Student: What surface does the binder cover on this target, a DUF1573 domain-containing protein from Bacteroidales?

The target is: MPMQAARKLTKISFDKLTYDFGTIYEKDGNATCTFRFVNEGKTPLVILRAQASCGCTVPSYPEYPIAPGDTAEMKVEYRTRHRPGEFSKYIFVYSNTKPDRTTLQIKGVVIPDNGGNSTKPSTRNYRSGELRTRTVSE

The starting minibinder is: GRYLSAREFYRALIRKLGLKSRAELEALFAEQEKEMSPDMRRAFERMLRRVRREARERERHVRLFAEAFLLP

A model of the two together, with the target as the first chain:
């Protein structure tokens, strides 16, 4: 299928293939990381597309050819909302290279905003209204 | 910074490729697109529409585009 796209091939090399976010928090919003890569070949490098295994994972990349010897960045955003717990997601990067697909991985653990409801209220109220003591005075 | 217009980009491509006219350039586009995979064709069309490079990088951008999509 991509045989016609392979007329001119170059070489792509990433600084890493896996990024571990470690422990991140839903309340902190989306998490981002960067995969840097270089065109190590002799012809222009084209990133044809980047496909994530999950809509929660949003890659962005240069939408123009990258000269031999030049570096560039693939930025990846992980959307943490409503996704507590461990995650491992893949990004498939397609390019005019051999192999034509590079697999990147992001992973980590998302701590839920509400403690996953596993924490009983330790005081007079739930966390939603408890710890941020909202004074209903009058 | 100043960016290339589509017309400036086409004119530079015509000159770079040694063509005589826009019609010849468009014929080359059609010919090369037939050899492209679907992914490559989409990238070509996208990058052709997004000619947004500073004028001082015009020749570099034109060269890279031609080498990626139009030259053997």
């Amino acid at each position: 299928m991509p045989m016609q796209a392979a007329r001119k091939l170059t070489k792509i090399s990433f600084d890493k293939l896996t990024y571990d976010f470690g422990t991140i928090y839903e309340k902190d919003g989306n998490a981002t990381c960067t995969f840097r890569f270089v065109n190590e070949g002799k012809t222009p490098l084209v990133i044809l597309r980047a496909q994530a295994s999950c809509g929660c994972t949003v890659p962005s990349y240069p939408e123009y050819p990258i000269a031999p010897g030049d570096t560039a960045e693939m930025k990846v955003e992980y959307r943490t909302r409503h996704r507590p717990g461990e995650f491992s997601k893949y990004i498939f990067v397609y390019s005019n290279t051999k192999p034509d697909r590079t697999t990147l991985q992001i992973k980590g653990v998302v701590i839920p905003d509400n403690g996953g409801n596993s924490t009983k209220p330790s005081t007079r109220n739930y966390r939603s209204g408890e710890l941020r003591t909202r004074t209903v005075s009058e | 910074g100043r960016y290339l217009s589509a017309r400036e980009f086409y004119r530079a491509l015509i000159r770079k490729l040694g063509l005589k006219s826009r019609a010849e350039l468009e014929a080359l586009f059609a010919e090369q697109e037939k050899e492209m995979s679907p992914d490559m064709r989409r990238a070509f069309e996208r990058m052709l529409r997004r000619v947004r490079r500073e004028a001082r990088e015009r020749e570099r951008h034109v060269r890279l585009f031609a080498e990626a999509f139009l030259l053997p």

Tutor: It covers a largely nonpolar patch of loops and strands, including the target's P44, V46, L48, Y64, P65 and A67, bordered by the charged R49, E63 and D70. The binder meets it with helices 3 and 4. All structures and effects here are unverified model predictions, not measurements.

Student: With the starting binder as the template, what does L64A+F69Y do?

Tutor: It is predicted to bind far more weakly. In helix 4, the binder's L64 rests against the target's P44, P65 and A67, and its F69 against V46. The variant has no reliable pose. Alanine removes nonpolar bulk and tyrosine adds a polar hydroxyl, so either could be responsible.

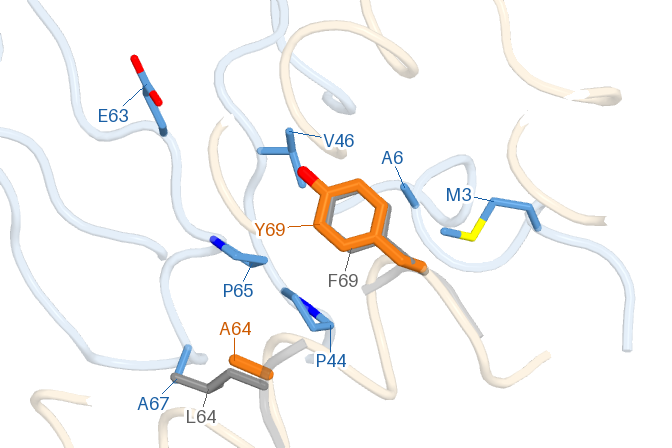
L64A+F69Y near the target's P44, V46, P65 and A67, with old side chains gray, new ones orange and target residues blue. Here and below, any dashes link polar atoms that lie close in one sampled model; the text counts only contacts that most of the models share.

Student: What about M40I+P72Y?

Tutor: The calculation strongly disfavors it, and again finds no dependable pose. The binder's M40, in helix 3, lies against the target's L48, while its terminal P72 only grazes the target's K8. Isoleucine branches close to the backbone and may fit the helix poorly, but the bulky tyrosine could also be the cause.

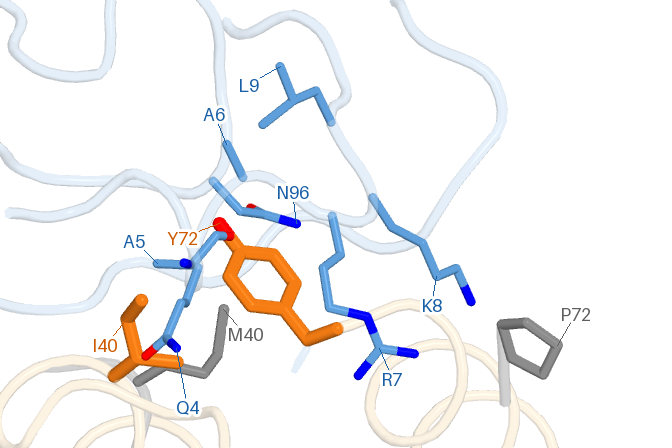
M40I+P72Y laid onto the template's pose, near the target's R7, K8 and N96.

Student: And R52M+A55G?

Tutor: This variant is predicted to bind far more tightly and becomes the template. Neither position touches the target steadily, before or after, so contacts don't explain the gain. Position 52 is in helix 3 and 55 in the following loop, where glycine might ease the turn toward helix 4.

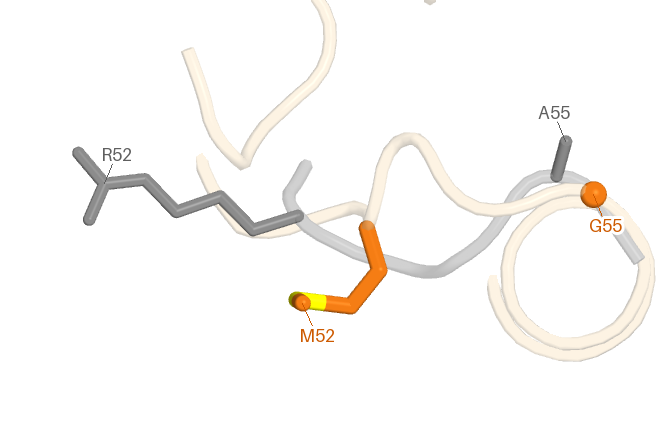
R52M+A55G, with no target residue close enough to draw.

Student: How does K34R+A68G compare with that?

Tutor: It is expected to reduce affinity. The binder's A68, in helix 4, nestles against the target's P44 and P65, whereas glycine only brushes P44 and V46. The binder's M47 also loses the target's V46. Position 34, in helix 2, makes no lasting contact either way, so I suspect the missing methyl group, or glycine's tendency to loosen helices.

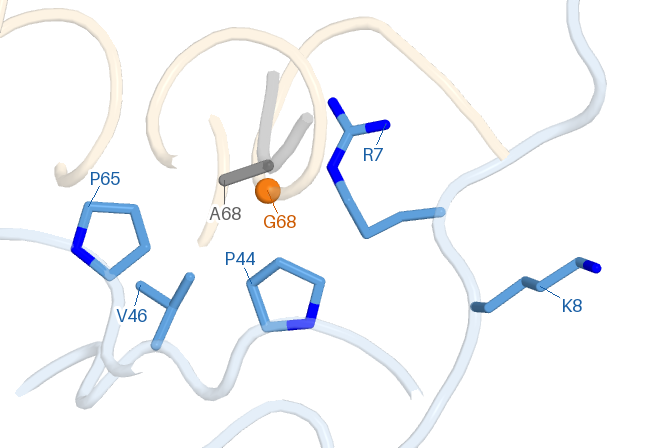
A68G beside the target's P44, V46 and P65.

Student: What happens with S37G+A68G?

Tutor: Predicted binding is much weaker. The binder's loop residue 37 loses its faint touch on the target's Q4, and G68 hardly reaches the target's K8 and P44. The pose shifts: the binder's M40 and F65 meet the target's V46, but the salt bridge from its R60 to the target's D70 breaks. Two glycines may leave the binder too flexible.

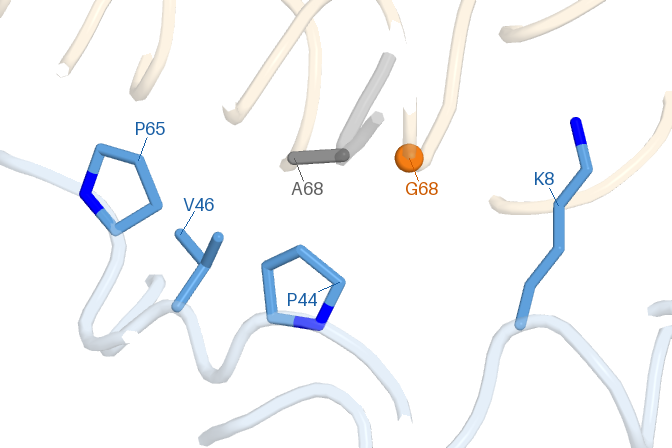
A68G with the target's K8, P44, V46 and P65.

Student: What is the outcome for M40F+R50L?

Tutor: The calculation disfavors it. In helix 3, F40 keeps methionine's contact with the target's L48. L50 still touches the target's E63 but cannot form arginine's salt bridge. The binder's R46 also loses a hydrogen bond to the target's L48 backbone, and the R60 bridge to the target's D70 goes. These polar losses may explain the result, though neither replacement is isolated.

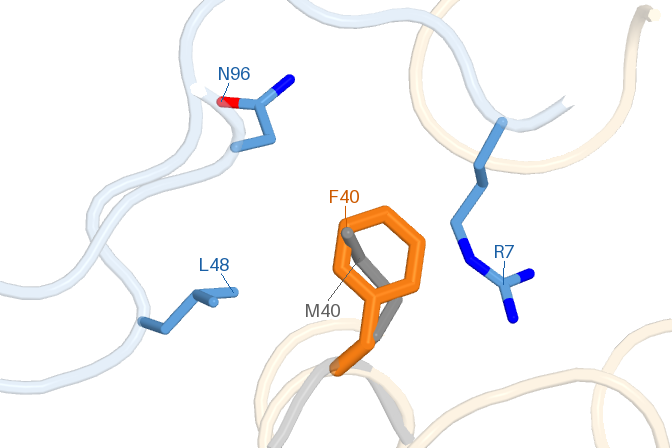
M40F near the target's R7, L48 and N96.

Student: What about K16R+E57F?

Tutor: This pair is expected to enhance affinity, and it joins the template. Position 16, in helix 1, stays out of contact. In the loop before helix 4, E57 has no steady partner, but F57 settles against the target's Y64. That aromatic contact plausibly supplies the gain, even though the binder's R50 loses its salt bridge to the target's E63.

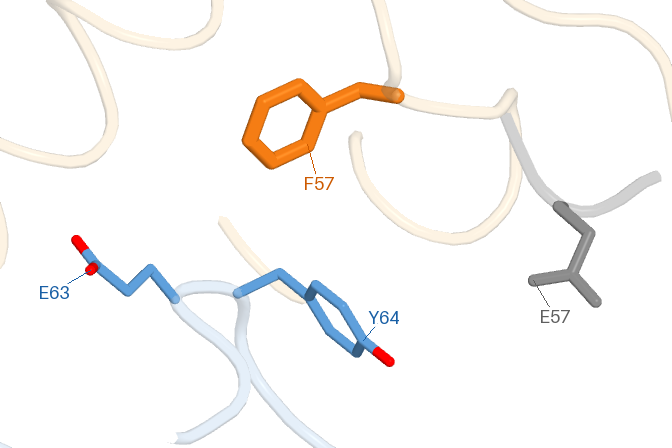
E57F near the target's E63 and Y64, with the old binder laid onto the new pose.

Student: And R22E+M40E?

Tutor: Predicted affinity is about the same, so the template stays. Position 22, in helix 2, has no steady target contact with either charge. The binder's E40 touches the target's A6 instead of L48, which suggests that methionine's contact is dispensable.

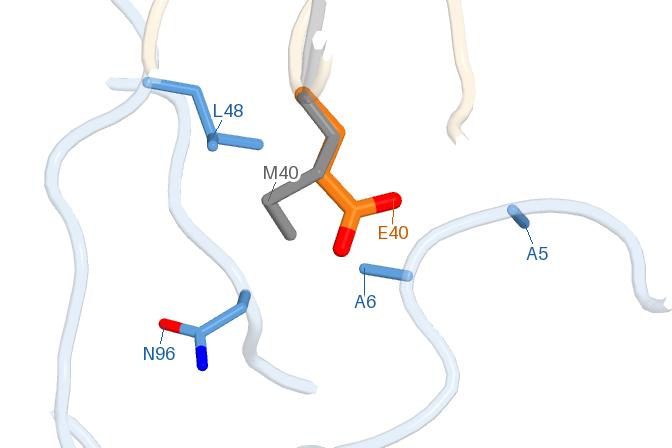
M40E near the target's A5, A6 and L48.

Student: How does Q32K+M40E fare?

Tutor: The calculation has no clear preference. Position 32, in helix 2, makes no stable contact before or after. Here the binder's E40 keeps the contact with the target's L48 and forms a salt bridge with its R7. The cost of taking that charge partly out of water may cancel the benefit.

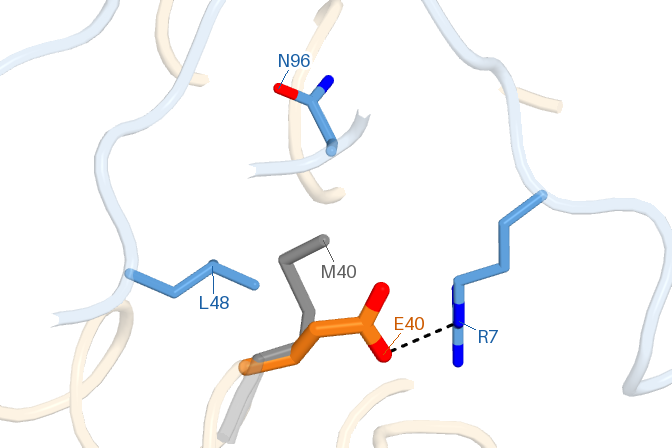
M40E with the target's R7, L48 and N96.

Student: What does H61F+A68Y do?

Tutor: It is predicted to bind more weakly. In helix 4, F61 keeps histidine's contact with the target's Y64 and adds P65. But Y68 trades alanine's place against the target's P44 and P65 for V46 and N96. The binder's M40 loses the target's L48, and its F69 loses V46. Tyrosine may be too large for alanine's spot and crowd its neighbors.

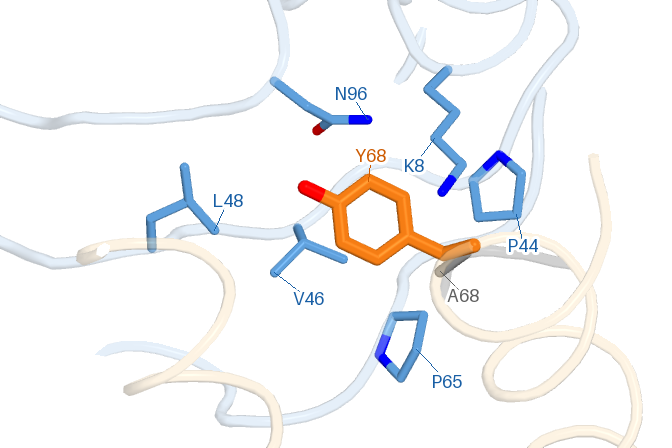
A68Y among the target's P44, V46, P65 and N96.

Student: What about M47N+F69E?

Tutor: A large drop in affinity is expected. The binder's M47, in helix 3, lies across the target's E63, Y64 and P65, while its F69 covers V46. With asparagine and glutamate there, no reliable pose emerges. Polar groups probably suit this nonpolar center poorly, though I can't divide the blame.

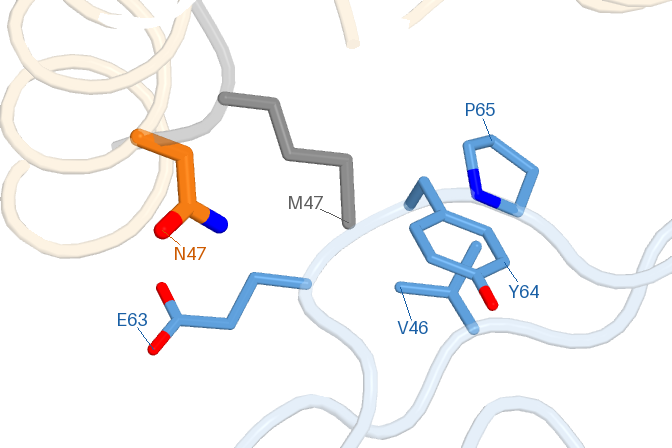
M47N laid onto the template's pose, near the target's V46, E63, Y64 and P65.

Student: And R22E+L48R?

Tutor: Predicted binding is essentially unchanged. The binder's own L48, in helix 3, has no steady target contact, nor does its replacement or either residue at 22. Elsewhere, the salt bridge to the target's E63 passes from the binder's R46 to R50, apparently an even trade.

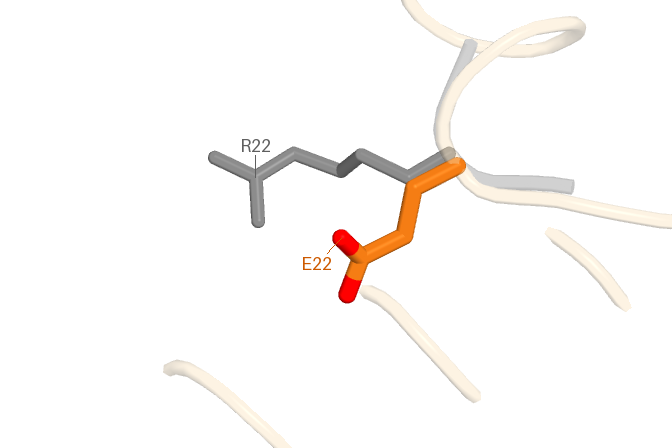
R22E, with no target residue near enough to show.

Student: What happens with K34R+M40E?

Tutor: It is neither favored nor disfavored by the calculation. Position 34 remains out of contact, and E40 touches the target's L48 as methionine does, presumably through its nonpolar stem. The binder gains contacts around the target's E63 and Y64, while its L64 loses the target's P65.

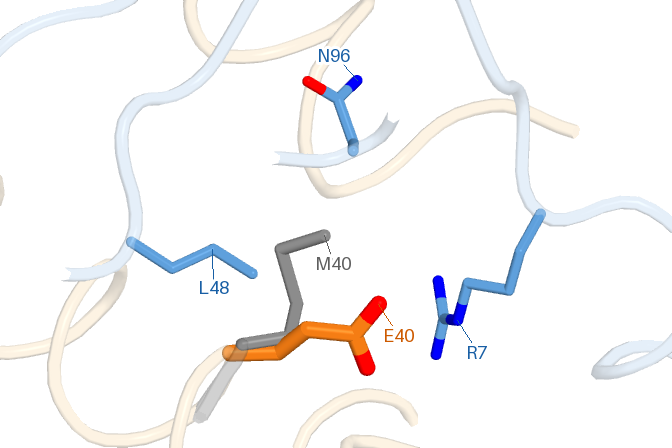
M40E beside the target's R7, L48 and N96.

Student: How about R22E+F44M?

Tutor: The calculation favors it, and it becomes the template. Neither position contacts the target steadily, before or after. Elsewhere, the binder's Q32 gains a hydrogen bond to the target's R7, and its M40 reaches the target's V46. Its R42 no longer sits near the target's like-charged R49, though its R46 loses the bridge to E63. R22E appears in two neutral variants, so F44M may be adjusting how helix 3 sits, but it is never tested alone.

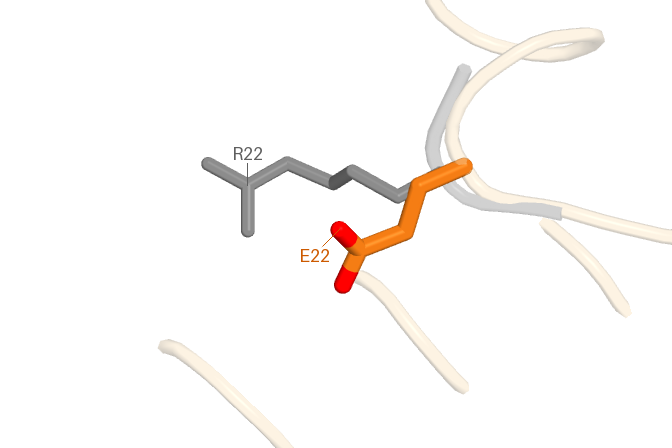
R22E, too far from the target for any target residue to appear.

Student: What does S37R+L64V do?

Tutor: It is expected to reduce affinity. The binder's R37 reaches the target's A5, where serine only skims Q4. V64 retains leucine's partners, the target's P44, P65 and A67. However, the binder's D39 loses its salt bridge to the target's R49, and its A43 leaves the target's L48. The shorter valine or the bulkier arginine may disturb how the helices sit.

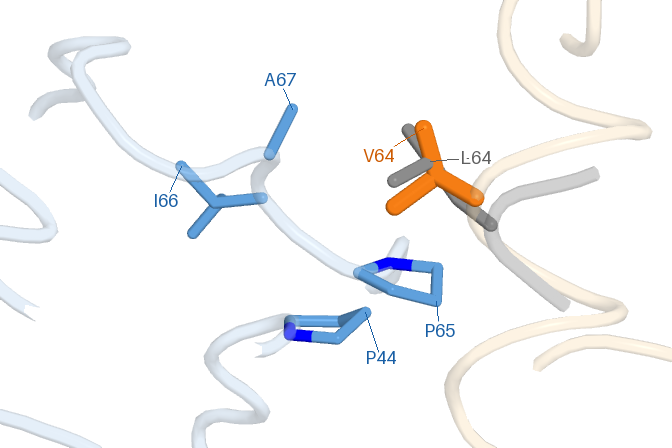
L64V near the target's P44, P65 and A67.

Student: And S37N+M40L?

Tutor: It is predicted to bind about as tightly as the template, which stays. The binder's N37 has no steady contact, and its L40 keeps the target's L48 but not V46. The hydrogen bond from its Q32 to the target's R7 also disappears, so these contacts seem to matter little.

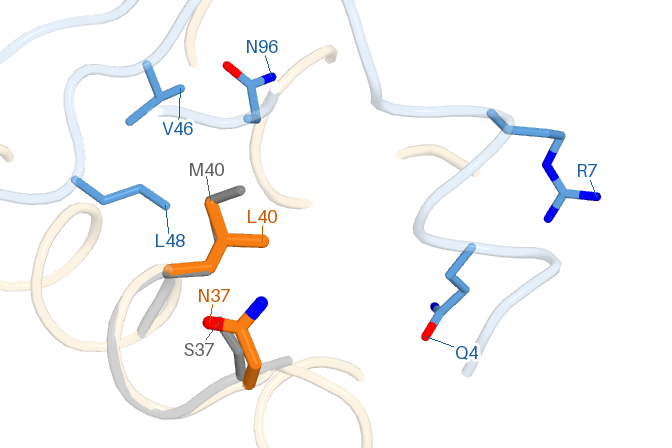
S37N+M40L near the target's Q4, R7, V46 and L48.

Student: Which design comes out best overall?

Tutor: The one carrying R52M+A55G, K16R+E57F and R22E+F44M. It is predicted to bind far more tightly than the start, with a confidently modelled interface.

Its sequence is: GRYLSAREFYRALIRRLGLKSEAELEALFAEQEKEMSPDMRRAMERMLRRVMREGRFRERHVRLFAEAFLLP

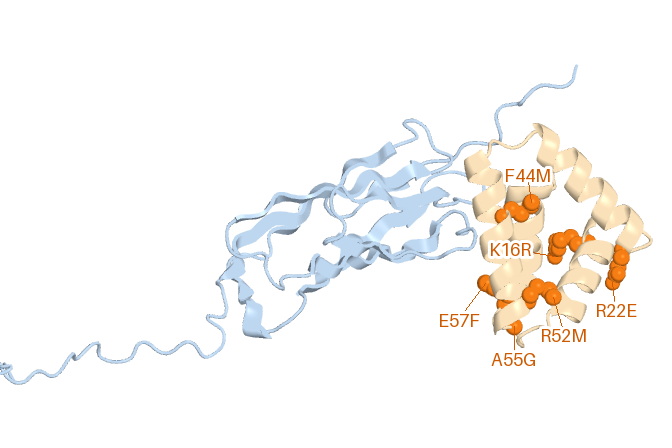
The final complex, with the target pale blue, the binder pale orange and side chains that differ from the start as orange spheres.

Student: So what does this target want from a binder?

Tutor: The predictions favor nonpolar side chains over the target's P44, V46, Y64 and P65. On the binder, that means methionine at 47, leucine at 64, a small alanine at 68 and phenylalanine at 69, with phenylalanine at 57 reaching the target's Y64. Around this center, the best design pairs the binder's D39 with the target's R49 and its R60 with the target's D70, while its R46 hydrogen-bonds to the target's L48 backbone.

Binder position 40 appears to accept methionine, leucine or glutamate, and positions away from the interface deserve attention, since favored variants often change only those. Because replacements come in pairs, each individual preference is an inference. The predictions argue against shortening the binder's L64, putting glycine or a large ring at 68, and placing polar groups at 47 or 69.